Scientist: A loop tyrosine stands out at this site on bS6, a protein of the bacterial small ribosomal subunit.
The target sequence is MRDYELVLLVSPDVGDEGFPATVERVSKFIQDRGGEIKNVDQWGRRRLAYQIRRFNEGFYAVTHFSLEPNEVRSLEGNLDLAEDILRHLVVRHEEVPPPPPRRERAPASAQADAPSGKE
The starting nanobody, numbered sequentially, is QVQLVESGGGLVQAGGSLRLSCAASGFTEIIYMGAWYRQAPGKEREWVAAIFIASGSTRYADSVKGRFTISRDNAKNTVYLQMNSLKPEDTAVYYCNVVALDPGLELYDYWGQGTQVTVSA

In silico complex, binder last:
């Protein structure tokens, strides 16, 4: 058992009532594989800095959970196939901050380069 | 525009305490993690502490464990570092780091300008 955080970007097409259901479905999948849900933070609907699959918005959730490392591939495979999940990221707690080769980005003002006219 | 504003550095005697603050503004991305790094003259920058913004879970470098506490106030978009039992070896420029997520869930680092902490014997 190791601790992880799962970040989900969920399709806005699920709607406000569907978002909690999507999160619950993922939580149940984790539990069904012997995992434990320690915290769920539903950040809700957010405007996206750039478009994902024609969407300018999406729902974000962050789940803190424990799971056997050999089951994480199963979780990620399940998330890859879900039509209502636009993106997912699993981060290990013991790799915070991530070890090298993590690279520093340009200064904050330079990294905020958005499509012309946005800033 | 994105800004990270650090404050709270200064000169303190060994055994003393300081509290650093890092106020974040202008983010259109999701702030995922806050962290503190430090760099002493002639040395490489080293990680000190990190906090997951959503859960509040924390991690520390061994050299500061038990003496430093990282925390956050999500309403103010601010990350803190409480530094207790300071030693001369803690003398460094302390940098705030924010890790943000773009919509593709790629991780990006943002850095503050740094605040000097000097611990005298």
């Amino acid at each position: 058992m190791r601790d992880y955080e799962l970040v989900l970007l969920v399709s806005p097409d699920v709607g406000d009532e569907g978002f909690p259901a999507t999160v619950e479905r993922v939580s149940k999948f984790i539990q069904d594989r012997g995992g434990e849900i320690k915290n769920v933070d539903q950040w809700g609907r957010r405007r996206l800095a750039y478009q994902i699959r024609r969407f300018n918005e999406g729902f974000y959730a962050v789940t803190h959970f424990s799971l056997e490392p050999n089951e994480v591939r199963s979780l990620e495979g399940n998330l890859d196939l879900a039509e209502d999940i636009l993106r997912h990221l699993v981060v290990r707690h013991e790799e915070v901050p991530p070890p090298p080769p993590r690279r520093e980005r340009a200064p904050a003002s330079a990294q905020a380069d958005a499509p012309s006219g946005k800033e | 525009q994105v800004q990270l504003v650090e404050s709270g550095g200064g000169l303190v005697q060994a055994g003393g305490s300081l509290r650093l603050s890092c106020a974040a503004s202008g983010f259109t991305e999701i702030i995922y993690m806050g962290a503190w790094y430090r760099q002493a003259p002639g040395k490489e920058r080293e990680w000190v502490a990190a906090i997951f913004i959503a859960s509040g879970s924390t991690r520390y470098a061994d050299s500061v464990k038990g003496r430093f506490t990282i925390s956050r106030d999500n309403a103010k978009n601010t990350v803190y570092l409480q530094m207790n039992s300071l030693k001369p070896e803690d003398t460094a420029v302390y940098y705030c780091n924010v890790v943000a997520l773009d919509p593709g869930l790629e991780l990006y680092d943002y850095w503050g300008q740094g605040t000097q902490v000097t611990v005298s014997a």

Colleague: That is target Tyr50, which meets the binder's CDR3. All structures and outcomes here are computed by modelling the interface, and none is measured.

Scientist: What does Gly34→Thr do in the binder's CDR1?

Colleague: It comes out behind in the prediction. Gly34 makes no consistent target contact, yet with threonine the model cannot place the binder reliably. Contacts don't explain this, and the starting design remains the incumbent.

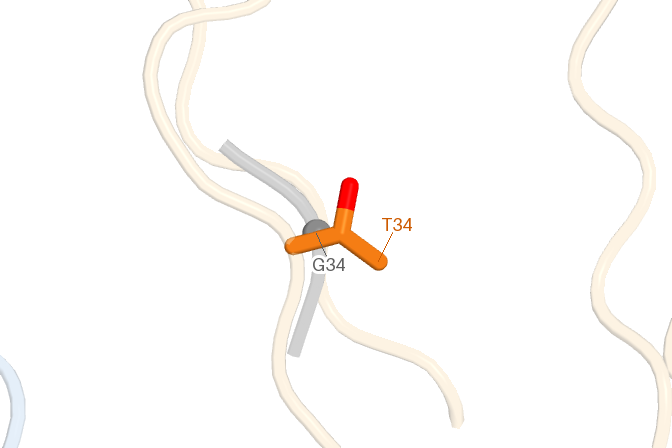
Gly34→Thr has no target residue close enough to draw; close-ups show old side chains in gray, new ones in orange and target residues in blue. Here and below, any dashes link polar atoms that lie close in one sampled model; a bond that most other predictions lack is treated as absent in the text.

Scientist: And Pro103→Arg in CDR3?

Colleague: The predicted effect is strongly negative. Pro103 nestles against target Leu48, Ala49, Tyr50 and Ile52, while the mutant has no dependable placement. A long, charged side chain probably suits this hydrophobic patch less than a compact ring.

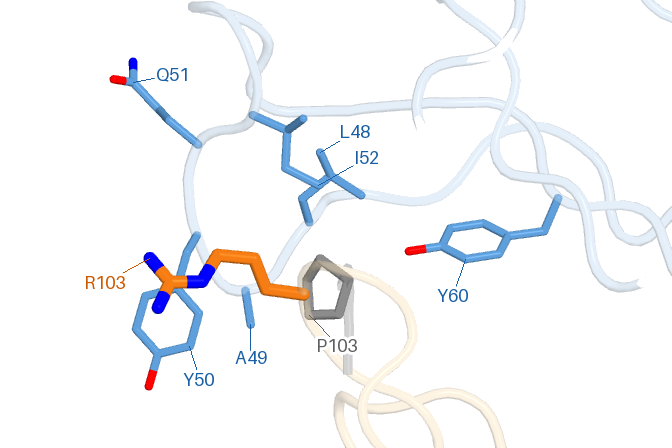
Pro103→Arg is shown with target Leu48, Ala49, Tyr50 and Ile52.

Scientist: What about Ile31→Pro, Met33→Glu, Phe52→Leu and Gly104→Leu together?

Colleague: They are predicted to weaken binding. Position 31 only grazes target Trp43 either way. Glu33 loses methionine's contact with target Val96, and Leu52 keeps target Glu5 but loses His93 and Val96. Leu104 trades a backbone hydrogen bond to target Tyr50 for packing against Tyr50, Ile52 and Arg87. The lost cover on Val96 may matter, but no mutation is isolated.

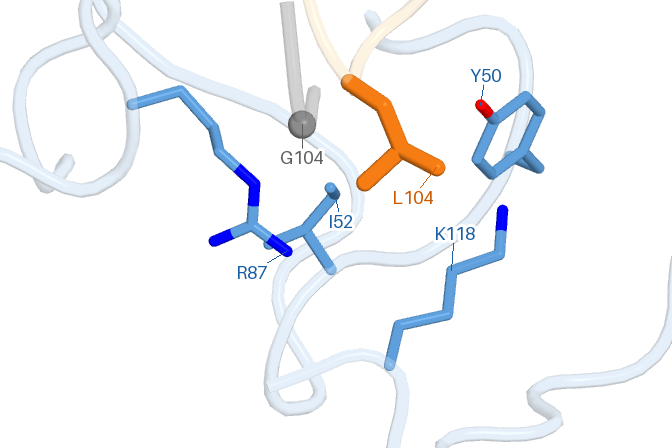
Gly104→Leu is shown with target Tyr50, Ile52 and Arg87.

Scientist: How do Leu107→Arg and Asp109→Tyr fare in CDR3?

Colleague: This mutant comes out ahead in the prediction and becomes the incumbent. Arg107 gives up leucine's contact with target Leu89 and merely brushes Val91, while position 109 stays peripheral. Elsewhere, binder Leu101 picks up Leu89, and binder Tyr37 and Arg59 hydrogen-bond to the backbone of target Pro98 and His93, respectively. Binder Tyr32 loses its hydrogen bond to target Glu5. The benefit may be indirect.

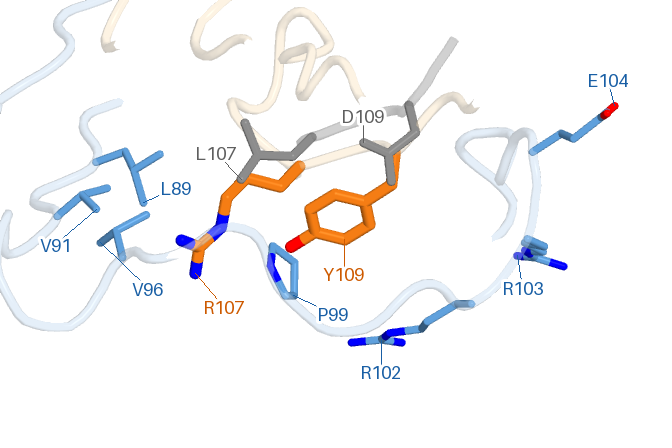
Leu107→Arg and Asp109→Tyr are shown with target Leu89, Val91, Pro99 and Glu104.

Scientist: What follows from Phe52→Leu with Tyr109→Arg?

Colleague: The prediction is essentially unchanged, so the incumbent stays. Leu52 again loses target His93 and Val96, while Arg109 forms a salt bridge with target Glu104. The binder shifts, and its Tyr37 and Arg59 lose their hydrogen bonds. Gains and losses may cancel.

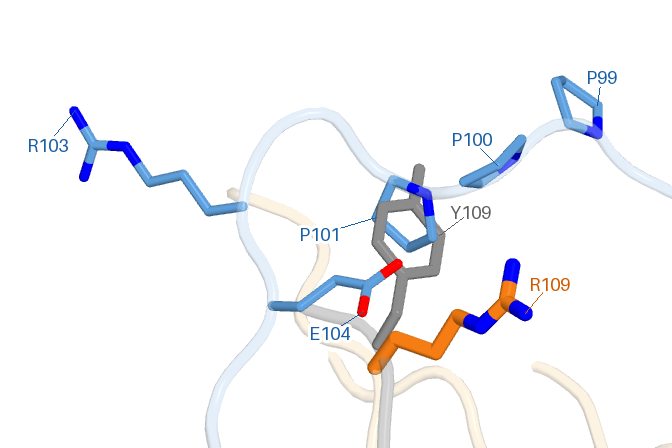
Tyr109→Arg is shown with target Pro99, Arg103 and Glu104.

Scientist: And Pro103→Phe with Tyr110→Lys?

Colleague: The pair falls far behind in the prediction, with no reliable placement. In the incumbent, Pro103 fits the target's Tyr50 loop and Tyr110 hydrogen-bonds to target Arg105. Phenylalanine may be too bulky for that loop, and lysine could repel the arginine.

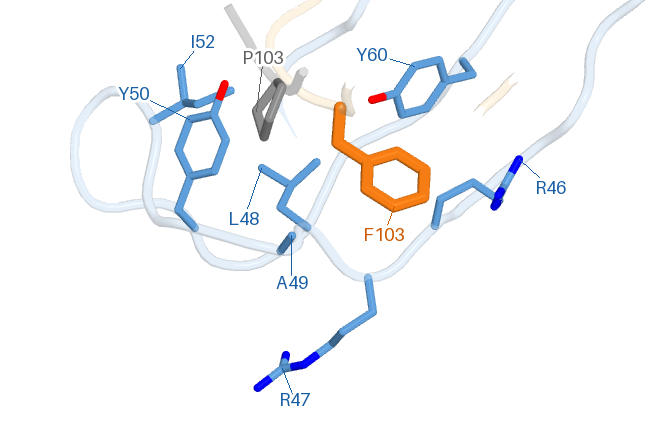
Pro103→Phe is shown with target Leu48, Ala49, Tyr50 and Ile52.

Scientist: Suppose CDR3 takes Leu101→Phe, Asp102→Ser, Leu105→Tyr and Tyr108→Phe.

Colleague: That is predicted to weaken binding greatly, and the model settles on no convincing complex. Both original leucines rest on target Val7 and Leu89, Asp102 hydrogen-bonds to target Tyr50, and Tyr108 meets target Ala106 and Pro107. Two aromatic rings might crowd the leucines' patch, though any of the four mutations could contribute.

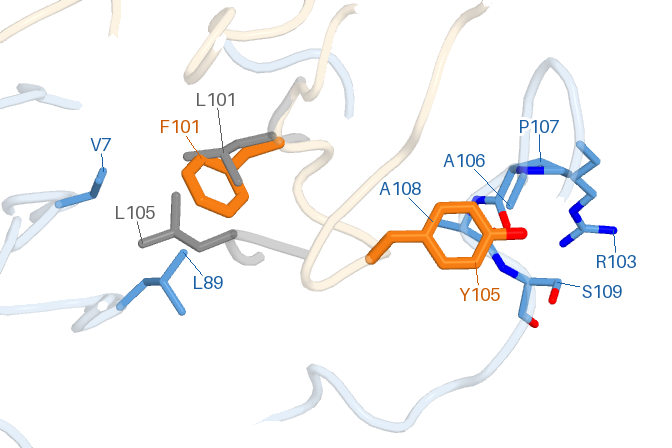
Leu101→Phe and Leu105→Tyr, laid onto the incumbent's pose, are shown with target Val7 and Leu89.

Scientist: What about Ala50→Ile in CDR2, with Tyr110→Glu?

Colleague: The predicted effect is negative. Ile50 reaches target Pro98, a contact alanine lacks, but Glu110 loses tyrosine's hold on target Arg105 despite its complementary charge. Binder Tyr37 also loses its hydrogen bond, and Phe52 lets go of target Glu5 and His93. These losses may outweigh the new packing.

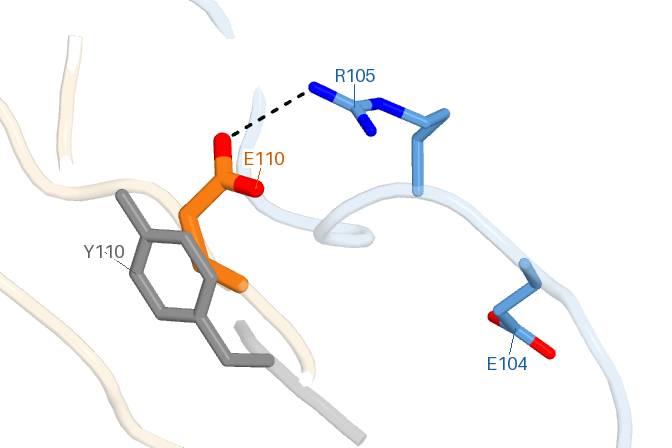
Tyr110→Glu is shown with target Glu104 and Arg105.

Scientist: And Tyr32→Phe alone, in CDR1?

Colleague: It comes out far ahead in the prediction, giving a new incumbent. The ring keeps target Val7 and Val91 and adds packing against Glu5 as the binder shifts. Tyrosine's hydroxyl has no hydrogen bond to the target in the previous incumbent, so removing it plausibly lets the ring settle against the valines without burying an unsatisfied polar group.

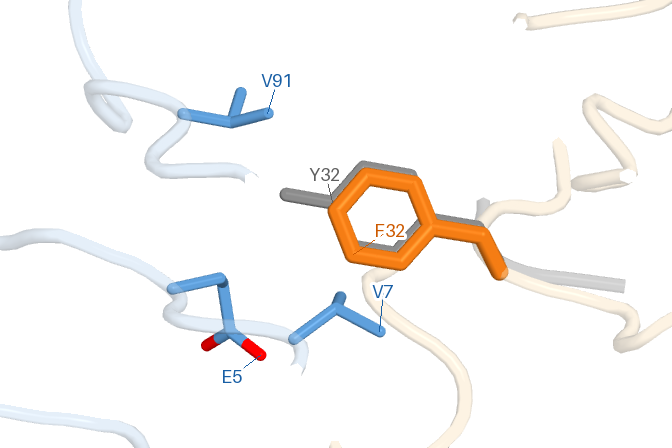
Tyr32→Phe is shown with target Glu5, Val7 and Val91.

Scientist: What does Asp102→Asn change?

Colleague: The predicted effect is neutral, and the incumbent stands. Asparagine preserves both the hydrogen bond and the packing with target Tyr50, suggesting that the negative charge is dispensable.

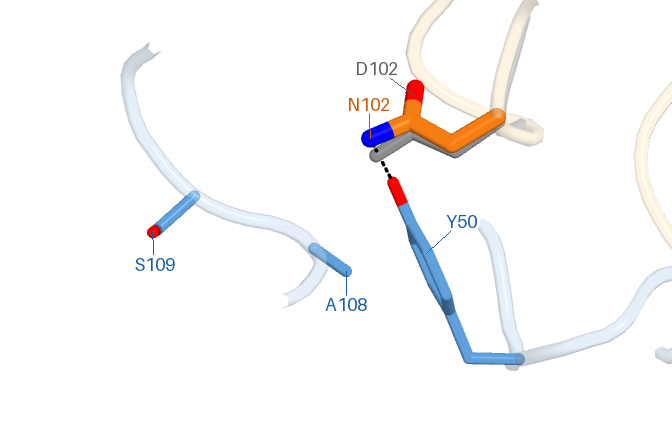
Asp102→Asn is shown with target Tyr50, Ala108 and Ser109.

Scientist: How about Ile30→Val with Leu105→Ile?

Colleague: Binding is predicted to weaken sharply. Val30 retains target Trp43 and Tyr60, but Ile105 keeps only Arg87 and Leu89, losing Val7 and His88, and the binder moves. Branching nearer the backbone may spoil leucine's fit, although that mutation is not tested alone.

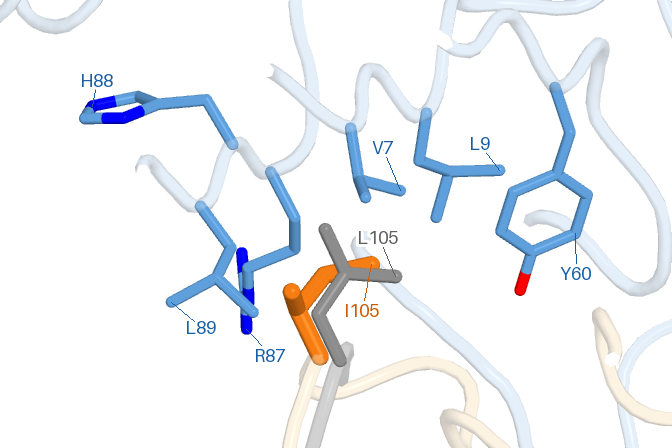
Leu105→Ile is shown with target Val7, Arg87, His88 and Leu89.

Scientist: And Ala54→Val with Ser55→Thr in CDR2?

Colleague: This mutant lands behind in the prediction. Val54 still meets target Asp41, Trp43 and Val62. Thr55 keeps the hydrogen bond to target Glu5 but leans on that residue instead of His64. The binder shifts, perhaps to accommodate the added bulk, though the contacts offer no clear explanation.

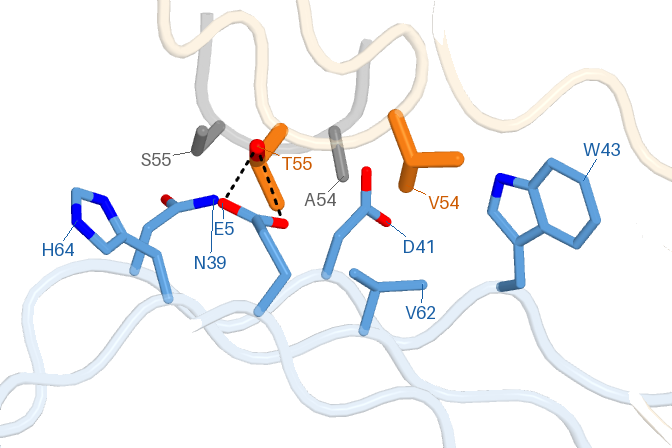
Ala54→Val and Ser55→Thr are shown with target Glu5, Asp41, Trp43, Val62 and His64.

Scientist: What happens with Glu29→Phe, Ile30→Glu, Ala54→Ser and Gly104→Leu?

Colleague: They are predicted to strengthen binding, and all four pass into the new incumbent. Phe29 reaches target Ala49 and Ala110, where glutamate has no steady partner. Glu30 keeps target Trp43 and Tyr60 and adds a salt bridge to Arg46. Ser54 gives up target Trp43 but hydrogen-bonds to Asp41. Leu104 replaces glycine's backbone hydrogen bond with packing against target Tyr50, Ile52 and Arg87. Each looks chemically suitable, but the credit belongs to the set, especially as Leu104 also appears in an earlier losing mutant.

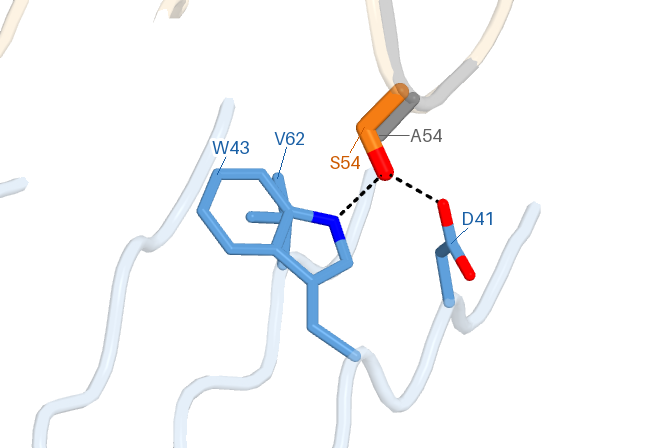
Ala54→Ser is shown with target Asp41, Trp43 and Val62.

Scientist: And Glu30→Tyr, Phe52→Asp, Ser54→His and Tyr109→Arg?

Colleague: The predicted effect is heavily negative, and the binder's placement becomes uncertain. The mutations remove the side chains that pair with target Arg46 and Asp41, along with Tyr109, which now lies along target Pro98, Pro99 and Pro101. Aspartate at 52 may also sit poorly near target Glu5, Val91 and Val96, where phenylalanine rests.

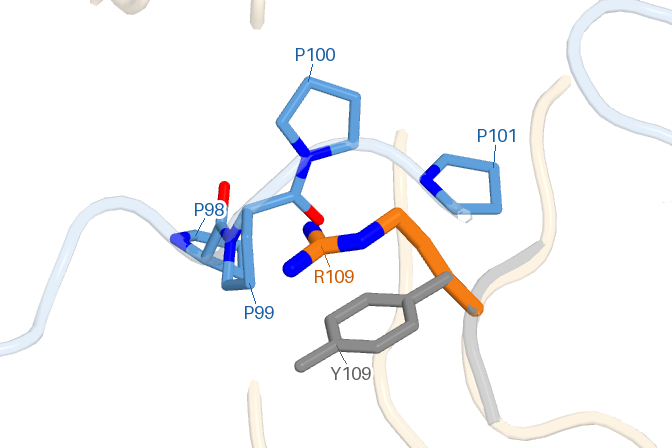
Tyr109→Arg, laid onto the incumbent's pose, is shown with target Pro98, Pro99, Pro100 and Pro101.

Scientist: What about Phe29→Leu, Phe52→Leu, Arg59→Leu and Tyr110→His?

Colleague: That mutant trails far behind in the prediction. Leu29 only skims target Ala49, and Leu52 loses target Val91 and Val96. Leu59 cannot make arginine's hydrogen bonds to the backbone of target His93 and Val96, and His110 loses tyrosine's contact with target Asp113. The binder shifts, and the combined thinning of contacts probably accounts for the drop.

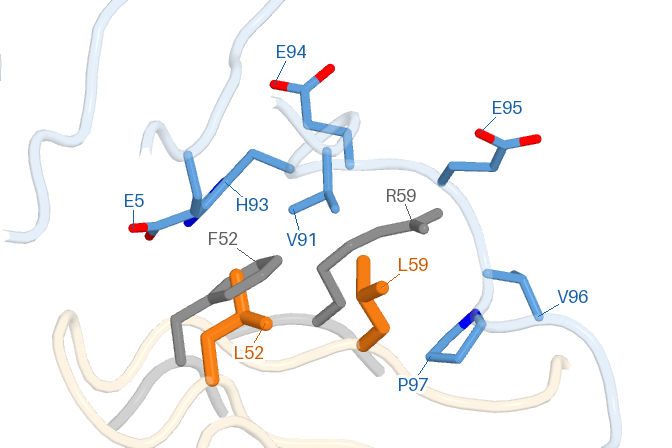
Phe52→Leu and Arg59→Leu are shown with target Glu5, Val91, His93 and Val96.

Scientist: And Arg107→Thr with Tyr110→Gln?

Colleague: They are predicted to weaken binding substantially. Position 107 touches the target only lightly either way, while Gln110 loses target Asp113 and just grazes Ala110. The binder moves, but such small contact changes don't explain so large an effect.

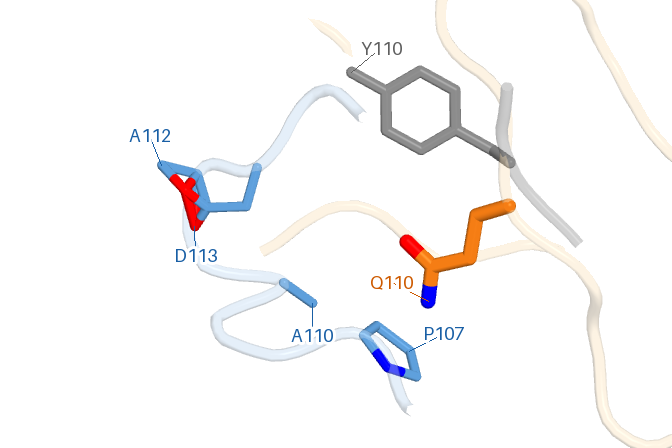
Tyr110→Gln is shown with target Pro107, Ala110, Ala112 and Asp113.

Scientist: Which design is best overall?

Colleague: The incumbent carrying Glu29→Phe, Ile30→Glu, Tyr32→Phe, Ala54→Ser, Gly104→Leu, Leu107→Arg and Asp109→Tyr. It comes out far ahead of the start in the prediction, with a confidently modelled interface.
Its sequence is QVQLVESGGGLVQAGGSLRLSCAASGFTFEIFMGAWYRQAPGKEREWVAAIFISSGSTRYADSVKGRFTISRDNAKNTVYLQMNSLKPEDTAVYYCNVVALDPLLERYYYWGQGTQVTVSA

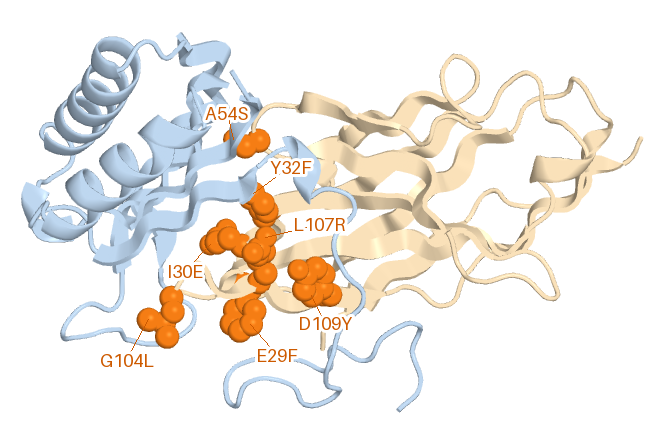
The final complex shows the target in pale blue, the binder in pale orange and the side chains that differ from the start as orange spheres.

Scientist: So what does this target want from a binder?

Colleague: The predictions favor close hydrophobic packing on the target's strands around Val7, Leu89 and Val91, supplied by binder Phe32, Phe52, Leu101 and Leu105. Phe32 is the clearest single improvement. At the target's Tyr50 loop, they favor compact Pro103 beside a hydrogen-bonding aspartate or asparagine at 102.

Polar partners surround that core: binder Glu30 for target Arg46, small Ser54 and Ser55 for target Asp41 and Glu5, and binder Tyr37 and Arg59 for the target backbone between His93 and Pro98. Binder Phe29, Leu104 and Tyr109 add packing, though their support comes only from combinations.

The predictions disfavor threonine at binder position 34 and arginine at 103. With less certainty, since other mutations accompany them, they also argue against an aromatic at 103, reshaping Leu105, adding bulk at 54 and 55, and replacing Tyr110.